# An antibody Fv against the pilin FimA

The target was FimA, a P pilus assembly protein from Yersiniaceae, or possibly one domain of it. Its site lay across several strands and their adjoining loops, mixing hydrophobic side chains with polar and charged ones.

Target sequence: MWGSVAGRKAFELAFNQCPAGLASIGYSFAATTQVLDAANGVVAPNATSSAGGVGIQLLRGNNLPVTFGTVYLLDNYNSSAKANYRVPMQAGLFQVGNAVTAGTANTAITFTLNYK

Starting Fv: VH: QVQLVQSGAEVKKPGSSVKVSCKASGGSLSNYRIGWVRQAPGQGLEWVGSVLADYGVPNYARKFQGRVTITADKSSNIAYMELTSLRFEDTAVYYCARGRKYNLYGILVSSFATFDVWGQGTTVTVSS VL: QSALTQPPSASGSPGQSVTISCTGTYNNIGNYDEVSWYQQHAGKVPKLMIFEVSKRPSGVPDRFSGSKSGNTASLTVSGLQAEDEADYYCSSVEAGTLVAVFGGGTKLTVL

Modelled complex:
């Protein structure tokens, strides 16, 4: 029941025109809805959502859950040139109750870039 | 109603390059992923790569990395695939195709492998 | 070798059902609900028949259905008709790299 996963799909973040000359570029995530399961990267659907018994799980491209507040480093950052980068991500439904009811499930996540 | 219209057939010598165009009409490429899929004679479908049209960040199949460049110009509504150092085995029909849009839990996504609109194909023949 | 394995051929008589399998790994079919099926008649462009494992685009008859179990997706064509004779391809996404992968294709013959 708790922890059943469905509807997992891939997406990506695009970081365009990232400056040269930095030591690194980091990125972090903050939830705008209640964190239901921090270890599994699960947040509650927003107030306009209609599905019941589910959270939204956010994962990195390596299948690891996002830890909200953690600064991840941009892989393959090349400090020699201005460039574009992509970061593979995943999202899915995560069961957080004994019963799931059909409906919409949406959230928003705050995303912060850290230039060093 | 969106259509993808590709440039005409090409005959090329080994070692040369080809650039195939894919123009959208009846709709915009904005917020779409454009994929390139080829099919050699008598063979199946093979994904070459893709680009998110708005951001110009491509993704390529490993076997084509270093030889392929996929771009898009959203202002002209045209995507391109350029393949260099052509070989006999590059003889194929090359399709462009549009990734289906959907809402993923509040995130607008254009699919990586679900192509809802296909171009007519461009035959590239590599011969001496 | 295709990343997704399909039988090279399948056949059935008019009115029967035929199921075409597409076997991948956890890192594509098992992990993601992005599983699609394409129909390609000889000399024609591919047409999307099934997306998100089991959904049909508008205009695709409901005798085409899709499912998956573990790392295997299936396309079932019921009420087989002569116009269903074509090549069928599955597709998915590889985890981590987000590259698209296709099956090797299945030639469906209507007897």
């Amino acid at each position: 029941m708790w922890g059943s996963v469905a509807g997992r799909k891939a997406f990506e973040l695009a970081f365009n025109q990232c400056p040269a000359g930095l030591a690194s570029i980091g990125y972090s995530f903050a939830a705008t809805t209640q964190v239901l399961d921090a270890a599994n990267g699960v947040v509650a659907p927003n107030a306009t959502s209609s599905a019941g018994g589910v959270g939204i799980q956010l994962l990195r491209g390596n299948n690891l859950p996002v830890t909200f507040g953690t600064v991840y480093l941009l892989d393959n950052y090349n400090s020699s040139a201005k460039a574009n980068y992509r970061v593979p991500m995943q999202a899915g439904l995560f069961q957080v109750g004994n019963a799931v009811t059909a409906g919409t499930a949406n959230t928003a996540i705050t995303f912060t870039l850290n230039y060093k | 109603q969106v259509q993808l219209v590709q440039s005409g057939a090409e005959v090329k010598k080994p070692g040369s390059s080809v650039k195939v165009s894919c123009k959208a009409s009846g709709g915009s490429l904005s917020n779409y992923r454009i994929g390139w899929v080829r099919q050699a004679p008598g063979q199946g479908l093979e994904w070459v790569g893709s680009v998110l049209a708005d951001y110009g960040v491509p993704n390529y199949a490993r076997k084509f990395q270093g030889r392929v460049t996929i771009t898009a110009d959203k202002s002209s509504n045209i995507a391109y695939m350029e393949l260099t150092s052509l070989r006999f085995e590059d003889t194929a029909v090359y399709y462009c195709a549009r990734g289906r849009k959907y809402n993923l839990y509040g995130i607008l996504v254009s699919s990586f492998a679900t192509f809802d609109v296909w171009g007519q194909g461009t035959t590239v023949t590599v011969s001496s | 070798q295709s990343a997704l394995t399909q039988p090279p051929s399948a056949s059935g008589s008019p009115g029967q059902s035929v199921t075409i399998s597409c076997t991948g790994t956890y890192n594509n079919i098992g992990n993601y609900d992005e599983v699609s099926w394409y129909q390609q008649h000889a000399g024609k462009v591919p047409k999307l028949m099934i997306f998100e494992v089991s959904k049909r685009p508008s205009g695709v008859p409901d005798r085409f259905s899709g499912s998956k179990s573990g790392n295997t997706a299936s396309l079932t064509v019921s009420g087989l008709q002569a116009e269903d004779e074509a090549d069928y391809y599955c597709s998915s996404v590889e985890a981590g790299t987000l590259v698209a992968v296709f099956g090797g294709g299945t030639k469906l013959t209507v007897l």

Numbering is sequential along each chain. Binder residues are marked VH or VL, and unmarked residues belong to the target. At the start, CDR-H3 covered Phe11, Ile56 and Ala91, the other VH loops reached Glu12 and Arg86, and VL gathered around Arg8 and Lys9. All structures and outcomes here were predicted by computation, not measured in a laboratory. Each step modified the parent, the best design up to that point.

## 1. VH G106A and VL D33T

Combining VH G106A with VL D33T ranked far worse, and the parent was kept. The backbone of VH Gly106, in CDR-H3, had hydrogen-bonded to target Asn106. VL Asp33, in CDR-L1, had bonded to the backbones of Gly7 and Arg8. The variant could not be placed reliably on the target. Either an added methyl group or a branched threonine might have disturbed these close backbone approaches.

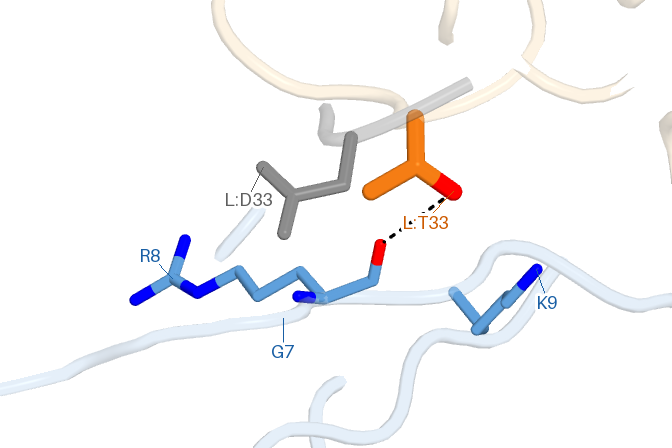
VL D33T is shown with the old side chain in gray, the new one in orange, and target Gly7, Arg8 and Lys9 in blue. In every panel, a dashed line is a polar contact in that particular model; only those that persist from model to model count as bonds in the text.

## 2. VL Y26H and VL E52I

The substitutions VL Y26H and VL E52I ranked far worse and were dropped. VL Tyr26 had only grazed Arg8, whereas VL Glu52, in CDR-L2, had formed a salt bridge with Lys9. Isoleucine cannot balance a lysine's charge, which offered a plausible explanation, but the new complex was uncertain and neither change was tested alone.

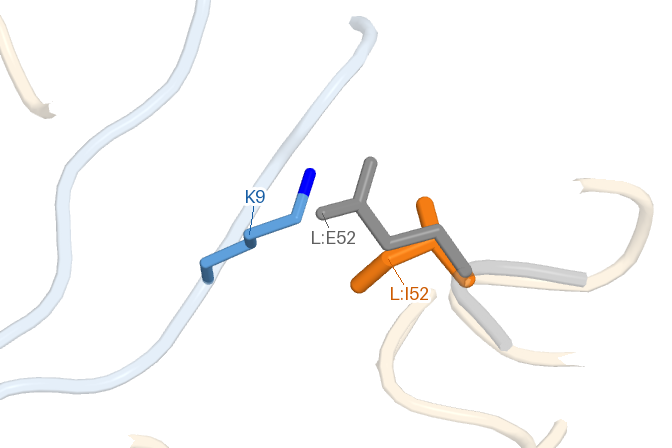
VL E52I is overlaid on the parent's pose beside target Lys9.

## 3. VH G106A and VL G96K

With VH G106A and VL G96K, the design ranked far worse, so the parent stood. Both glycines had made backbone hydrogen bonds, VH Gly106 to target Asn106 and VL Gly96, in CDR-L3, to Gly61. No dependable pose emerged. Glycine permits turns that other residues resist, so either loop could have been strained.

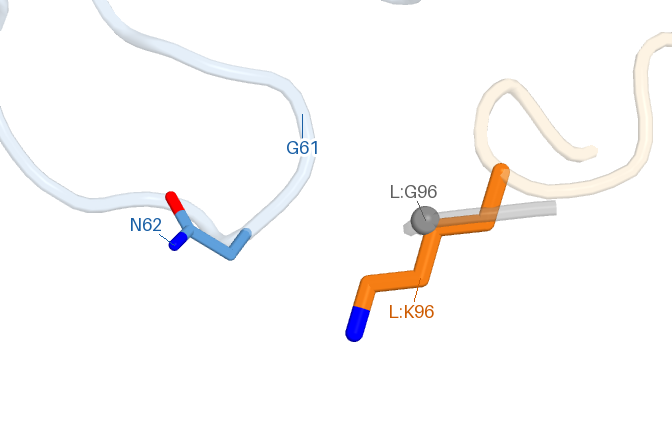
VL G96K appears with target Gly61 and Asn62.

## 4. VH V57P and VH Y105E

Pairing VH V57P with VH Y105E ranked far worse, and neither was retained. VH Val57, in CDR-H2, had rested against Asn84 and Arg86. VH Tyr105, in CDR-H3, had lain against Ile56, Ala91, Gly92 and Leu93 while bonding to the backbones of Gly7 and Thr107. The variant's placement was unresolved. Burying a carboxylate in that hydrophobic patch would probably be costly, although proline might also have distorted CDR-H2.

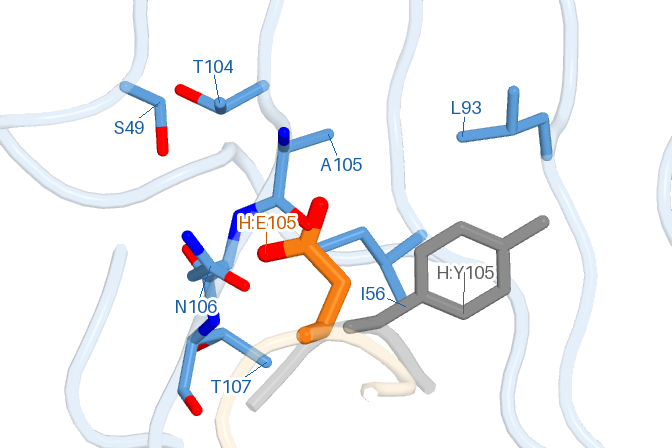
VH Y105E is overlaid on the parent's pose among target residues including Ile56, Leu93 and Thr107.

## 5. VH G56N

VH G56N ranked about level with the parent and was not adopted. This CDR-H2 glycine had made no persistent contact, and asparagine merely brushed Asn84. The position appeared to have room for a side chain but little to offer it.

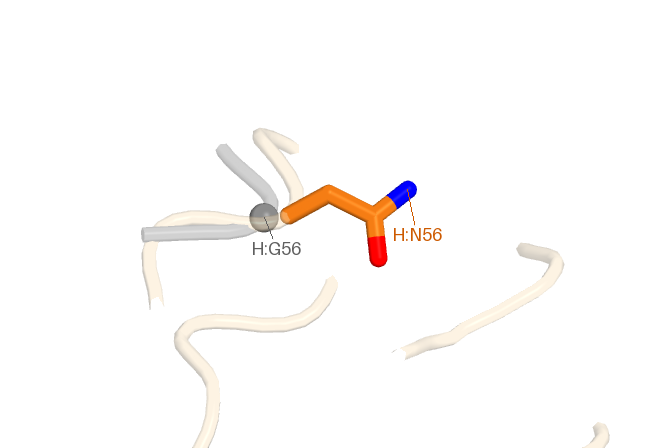
VH G56N is shown with no target residue near enough to draw.

## 6. VH Y55Q and VH Y105I

Together, VH Y55Q and VH Y105I ranked better and gave a new parent. In CDR-H2, VH Tyr55 had leaned on Ala14 and Asn16, and glutamine instead hydrogen-bonded to Asn16. VH Ile105 kept the contacts with Ile56 and Ala91 and the backbone bond to Thr107, while giving up Gly7, Gly92 and Leu93. A compact aliphatic group thus seemed sufficient for this patch.

Elsewhere, VL Tyr26 gained a hydrogen bond to Arg8, VL Asn27 bonded to Asn63, and VL Asp33 formed a salt bridge with Lys9, while VH Val109 left Phe11. This step alone could not divide the credit between the substitutions.

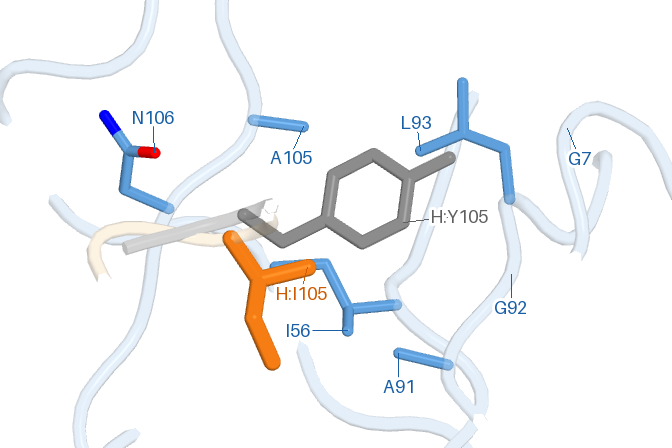
VH Y105I is shown with target residues including Gly7, Ile56, Ala91 and Leu93.

## 7. VL Y26F

VL Y26F left the ranking essentially unchanged, and tyrosine stayed. The hydrogen bond from this CDR-L1 position to Arg8 disappeared, leaving phenylalanine in faint contact with Asn63. The salt bridge between VL Glu52 and Lys9 was also lost. Neither interaction seemed decisive in this parent, perhaps because water could replace the missing partners.

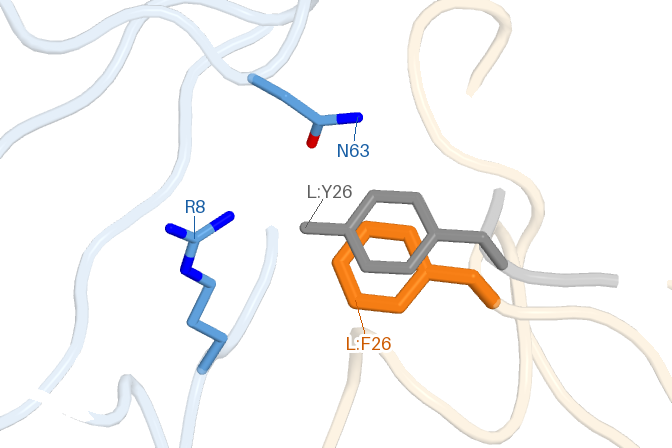
VL Y26F appears alongside target Arg8 and Asn63.

## 8. VH L104S

The single substitution VH L104S ranked far worse and was rejected. This CDR-H3 leucine had nestled against Lys9, Phe11 and Ala91, and with serine there was no convincing model of the complex. A short, polar side chain presumably could not cover the nonpolar surface that leucine had buried.

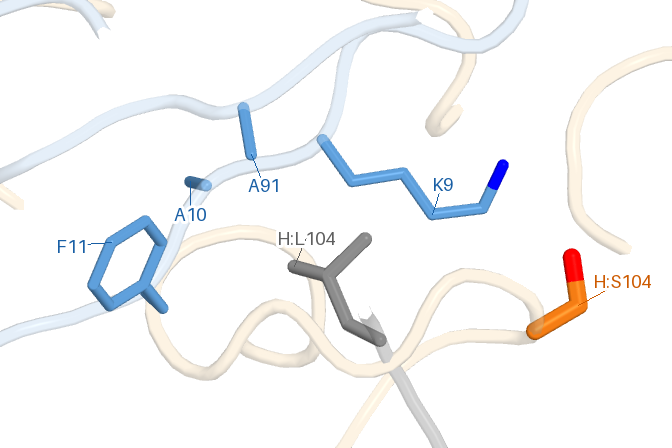
VH L104S is overlaid on the parent's pose with target Lys9, Ala10, Phe11 and Ala91.

## 9. VL Y32F

VL Y32F ranked better and was carried forward. The CDR-L1 ring remained against Lys9, Ala10 and Gln90, although it no longer met Arg8. New contacts joined VH Val57 to Tyr85 and VL Leu98 to Ala10. The parent's hydroxyl had made no hydrogen bond to the target, so removing it may have reduced the cost of shedding water while preserving the ring's fit.

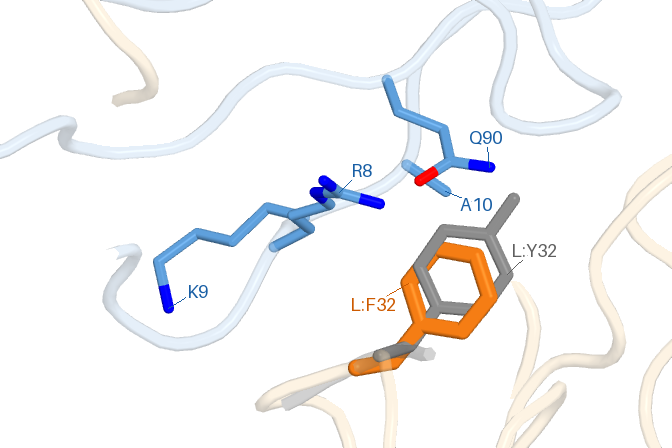
VL Y32F is shown with target Arg8, Lys9, Ala10 and Gln90.

## 10. VH G106A

On its own, VH G106A ranked far worse, and glycine was retained. Where the parent's backbone had bonded to target Asn106, the variant yielded no trustworthy arrangement. Even a methyl group apparently crowded the site or disfavored the loop's turn. This substitution could therefore have accounted for steps 1 and 3, leaving the effects of its partners there unknown.

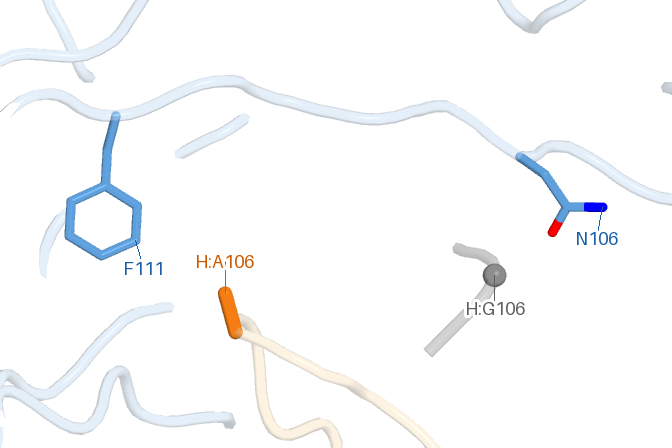
VH G106A is overlaid on the parent's pose near target Asn106 and Phe111.

## 11. VH Q55Y

The reversion VH Q55Y ranked about the same, so glutamine remained. In this parent, it had touched Ala14 and hydrogen-bonded to Asn16 and the Tyr85 backbone. Tyrosine lost those bonds but lay against Ala14 and Asn16, and both residues bonded to Asn84 through their own backbone. The even trade suggested that the gain in step 6 owed more to VH Y105I.

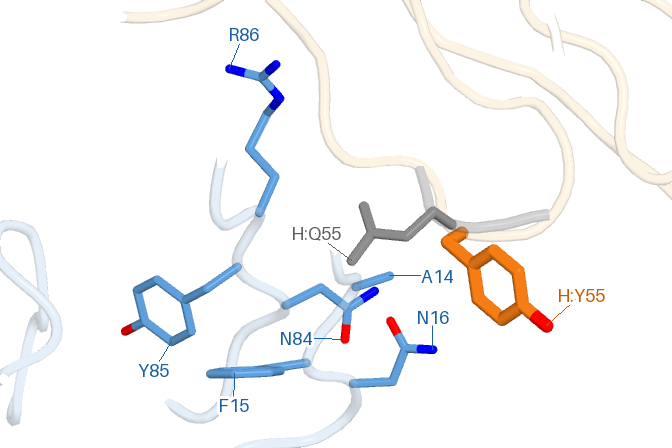
VH Q55Y appears with target residues including Ala14, Asn16, Asn84 and Tyr85.

## 12. VH Y102L and VL G96S

A variant carrying VH Y102L and VL G96S ranked far worse and was set aside. In CDR-H3, leucine preserved the contact with Lys9 but lost tyrosine's hydrogen bond to the Ala10 backbone. VL Ser96 only skimmed Gly61, without the former backbone bond.

Contacts also vanished between VH Ile105 and Ala91, VH Ile107 and Phe11, and VH Val57 and Tyr85, although VL Phe32 reached Arg8. The pattern suggested a loosened CDR-H3, but did not establish which substitution was responsible.

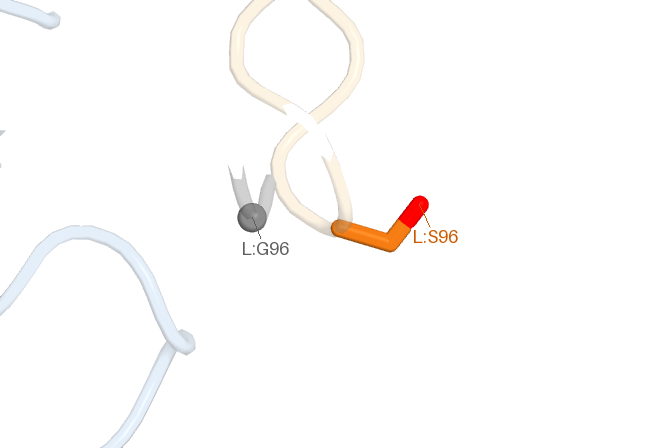
VL G96S is shown with the parent overlaid on the new pose and no target residue near enough to draw.

## 13. VH L52N and VL G96P

Introducing VH L52N with VL G96P ranked better, and both passed into the parent. In CDR-H2, leucine had scarcely reached Glu12, whereas asparagine hydrogen-bonded to it, an amide being a natural partner for a carboxylate. VL Pro96 exchanged the Gly61 backbone bond for contact with Asn62 and may have stiffened CDR-L3. Loss of that bond was therefore unlikely to explain step 12 by itself.

VL Phe32 also met Arg8 and VL Val93 met Ala10, while VL Lys55 came near Lys9, a potentially repulsive approach. The contributions of the two substitutions were not separated.

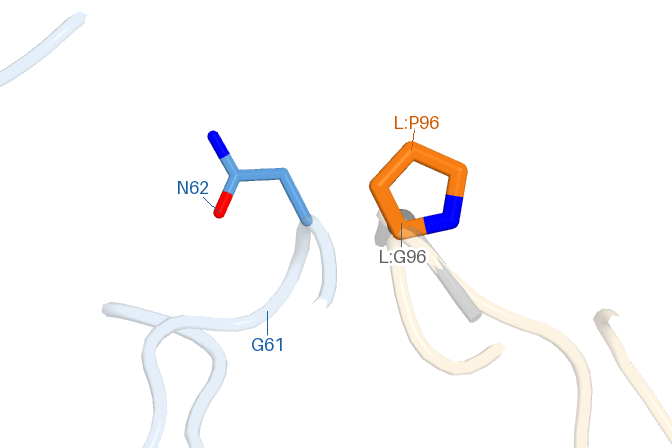
VL G96P is shown beside target Gly61 and Asn62.

## 14. VH I105Y and VL F32Y

Restoring tyrosines through VH I105Y and VL F32Y ranked worse, and the parent was kept. VH Tyr105 recovered its contacts with Gly92 and Leu93 and its bond to Gly7, while VL Tyr32 bonded to Gln90 but left Arg8. However, hydrogen bonds were lost between VH Asn52 and Glu12, VL Asn27 and Asn63, and the backbones of VL Asn31 and Arg8. The larger side chains may have gained local contacts at the expense of the wider fit.

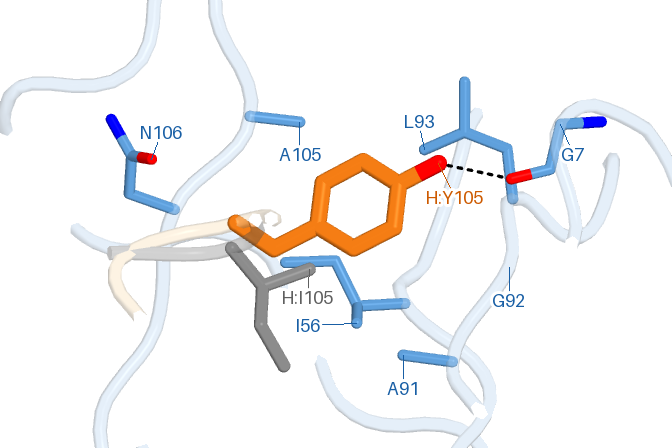
VH I105Y appears with target residues including Gly7, Ile56, Ala91 and Leu93.

## The final design and the site's preferences

The best design came from step 13 and carried VH L52N, Y55Q and Y105I with VL Y32F and G96P. It ranked far better than the start, and its interface was predicted with confidence.

Final Fv: VH: QVQLVQSGAEVKKPGSSVKVSCKASGGSLSNYRIGWVRQAPGQGLEWVGSVNADQGVPNYARKFQGRVTITADKSSNIAYMELTSLRFEDTAVYYCARGRKYNLIGILVSSFATFDVWGQGTTVTVSS VL: QSALTQPPSASGSPGQSVTISCTGTYNNIGNFDEVSWYQQHAGKVPKLMIFEVSKRPSGVPDRFSGSKSGNTASLTVSGLQAEDEADYYCSSVEAPTLVAVFGGGTKLTVL

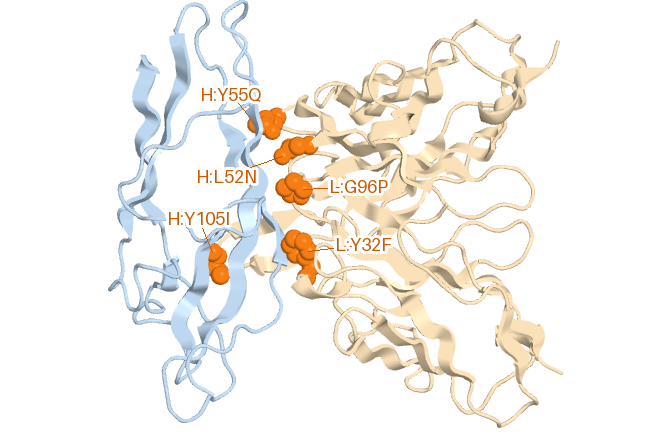
The final complex shows the target in pale blue, the binder in pale orange, and side chains that differ from the start as orange spheres.

The predictions favored a hydrophobic CDR-H3 over Phe11, Ile56 and Ala91, with leucine at VH 104, a compact isoleucine at VH 105 and glycine at VH 106. Beside Lys9 and Ala10, they preferred phenylalanine to tyrosine at VL 32. Polar partners surrounded this center, with VH Arg33 and VH Asn52 facing Glu12, VL Glu52 facing Lys9, and the CDR-L1 backbone pairing with Arg8. VH Asn52 and VL Pro96 were supported only as a pair, while VH 55 accepted glutamine or tyrosine.

The clearest changes to avoid were a small polar residue at VH 104 and even a methyl side chain at VH 106. Paired substitutions also cautioned, less directly, against a negative charge at VH 105 and against replacing VH Tyr102 or VL Glu52. Overall, predicted binding appeared to depend more on how the loops fitted together than on how much surface any one side chain reached.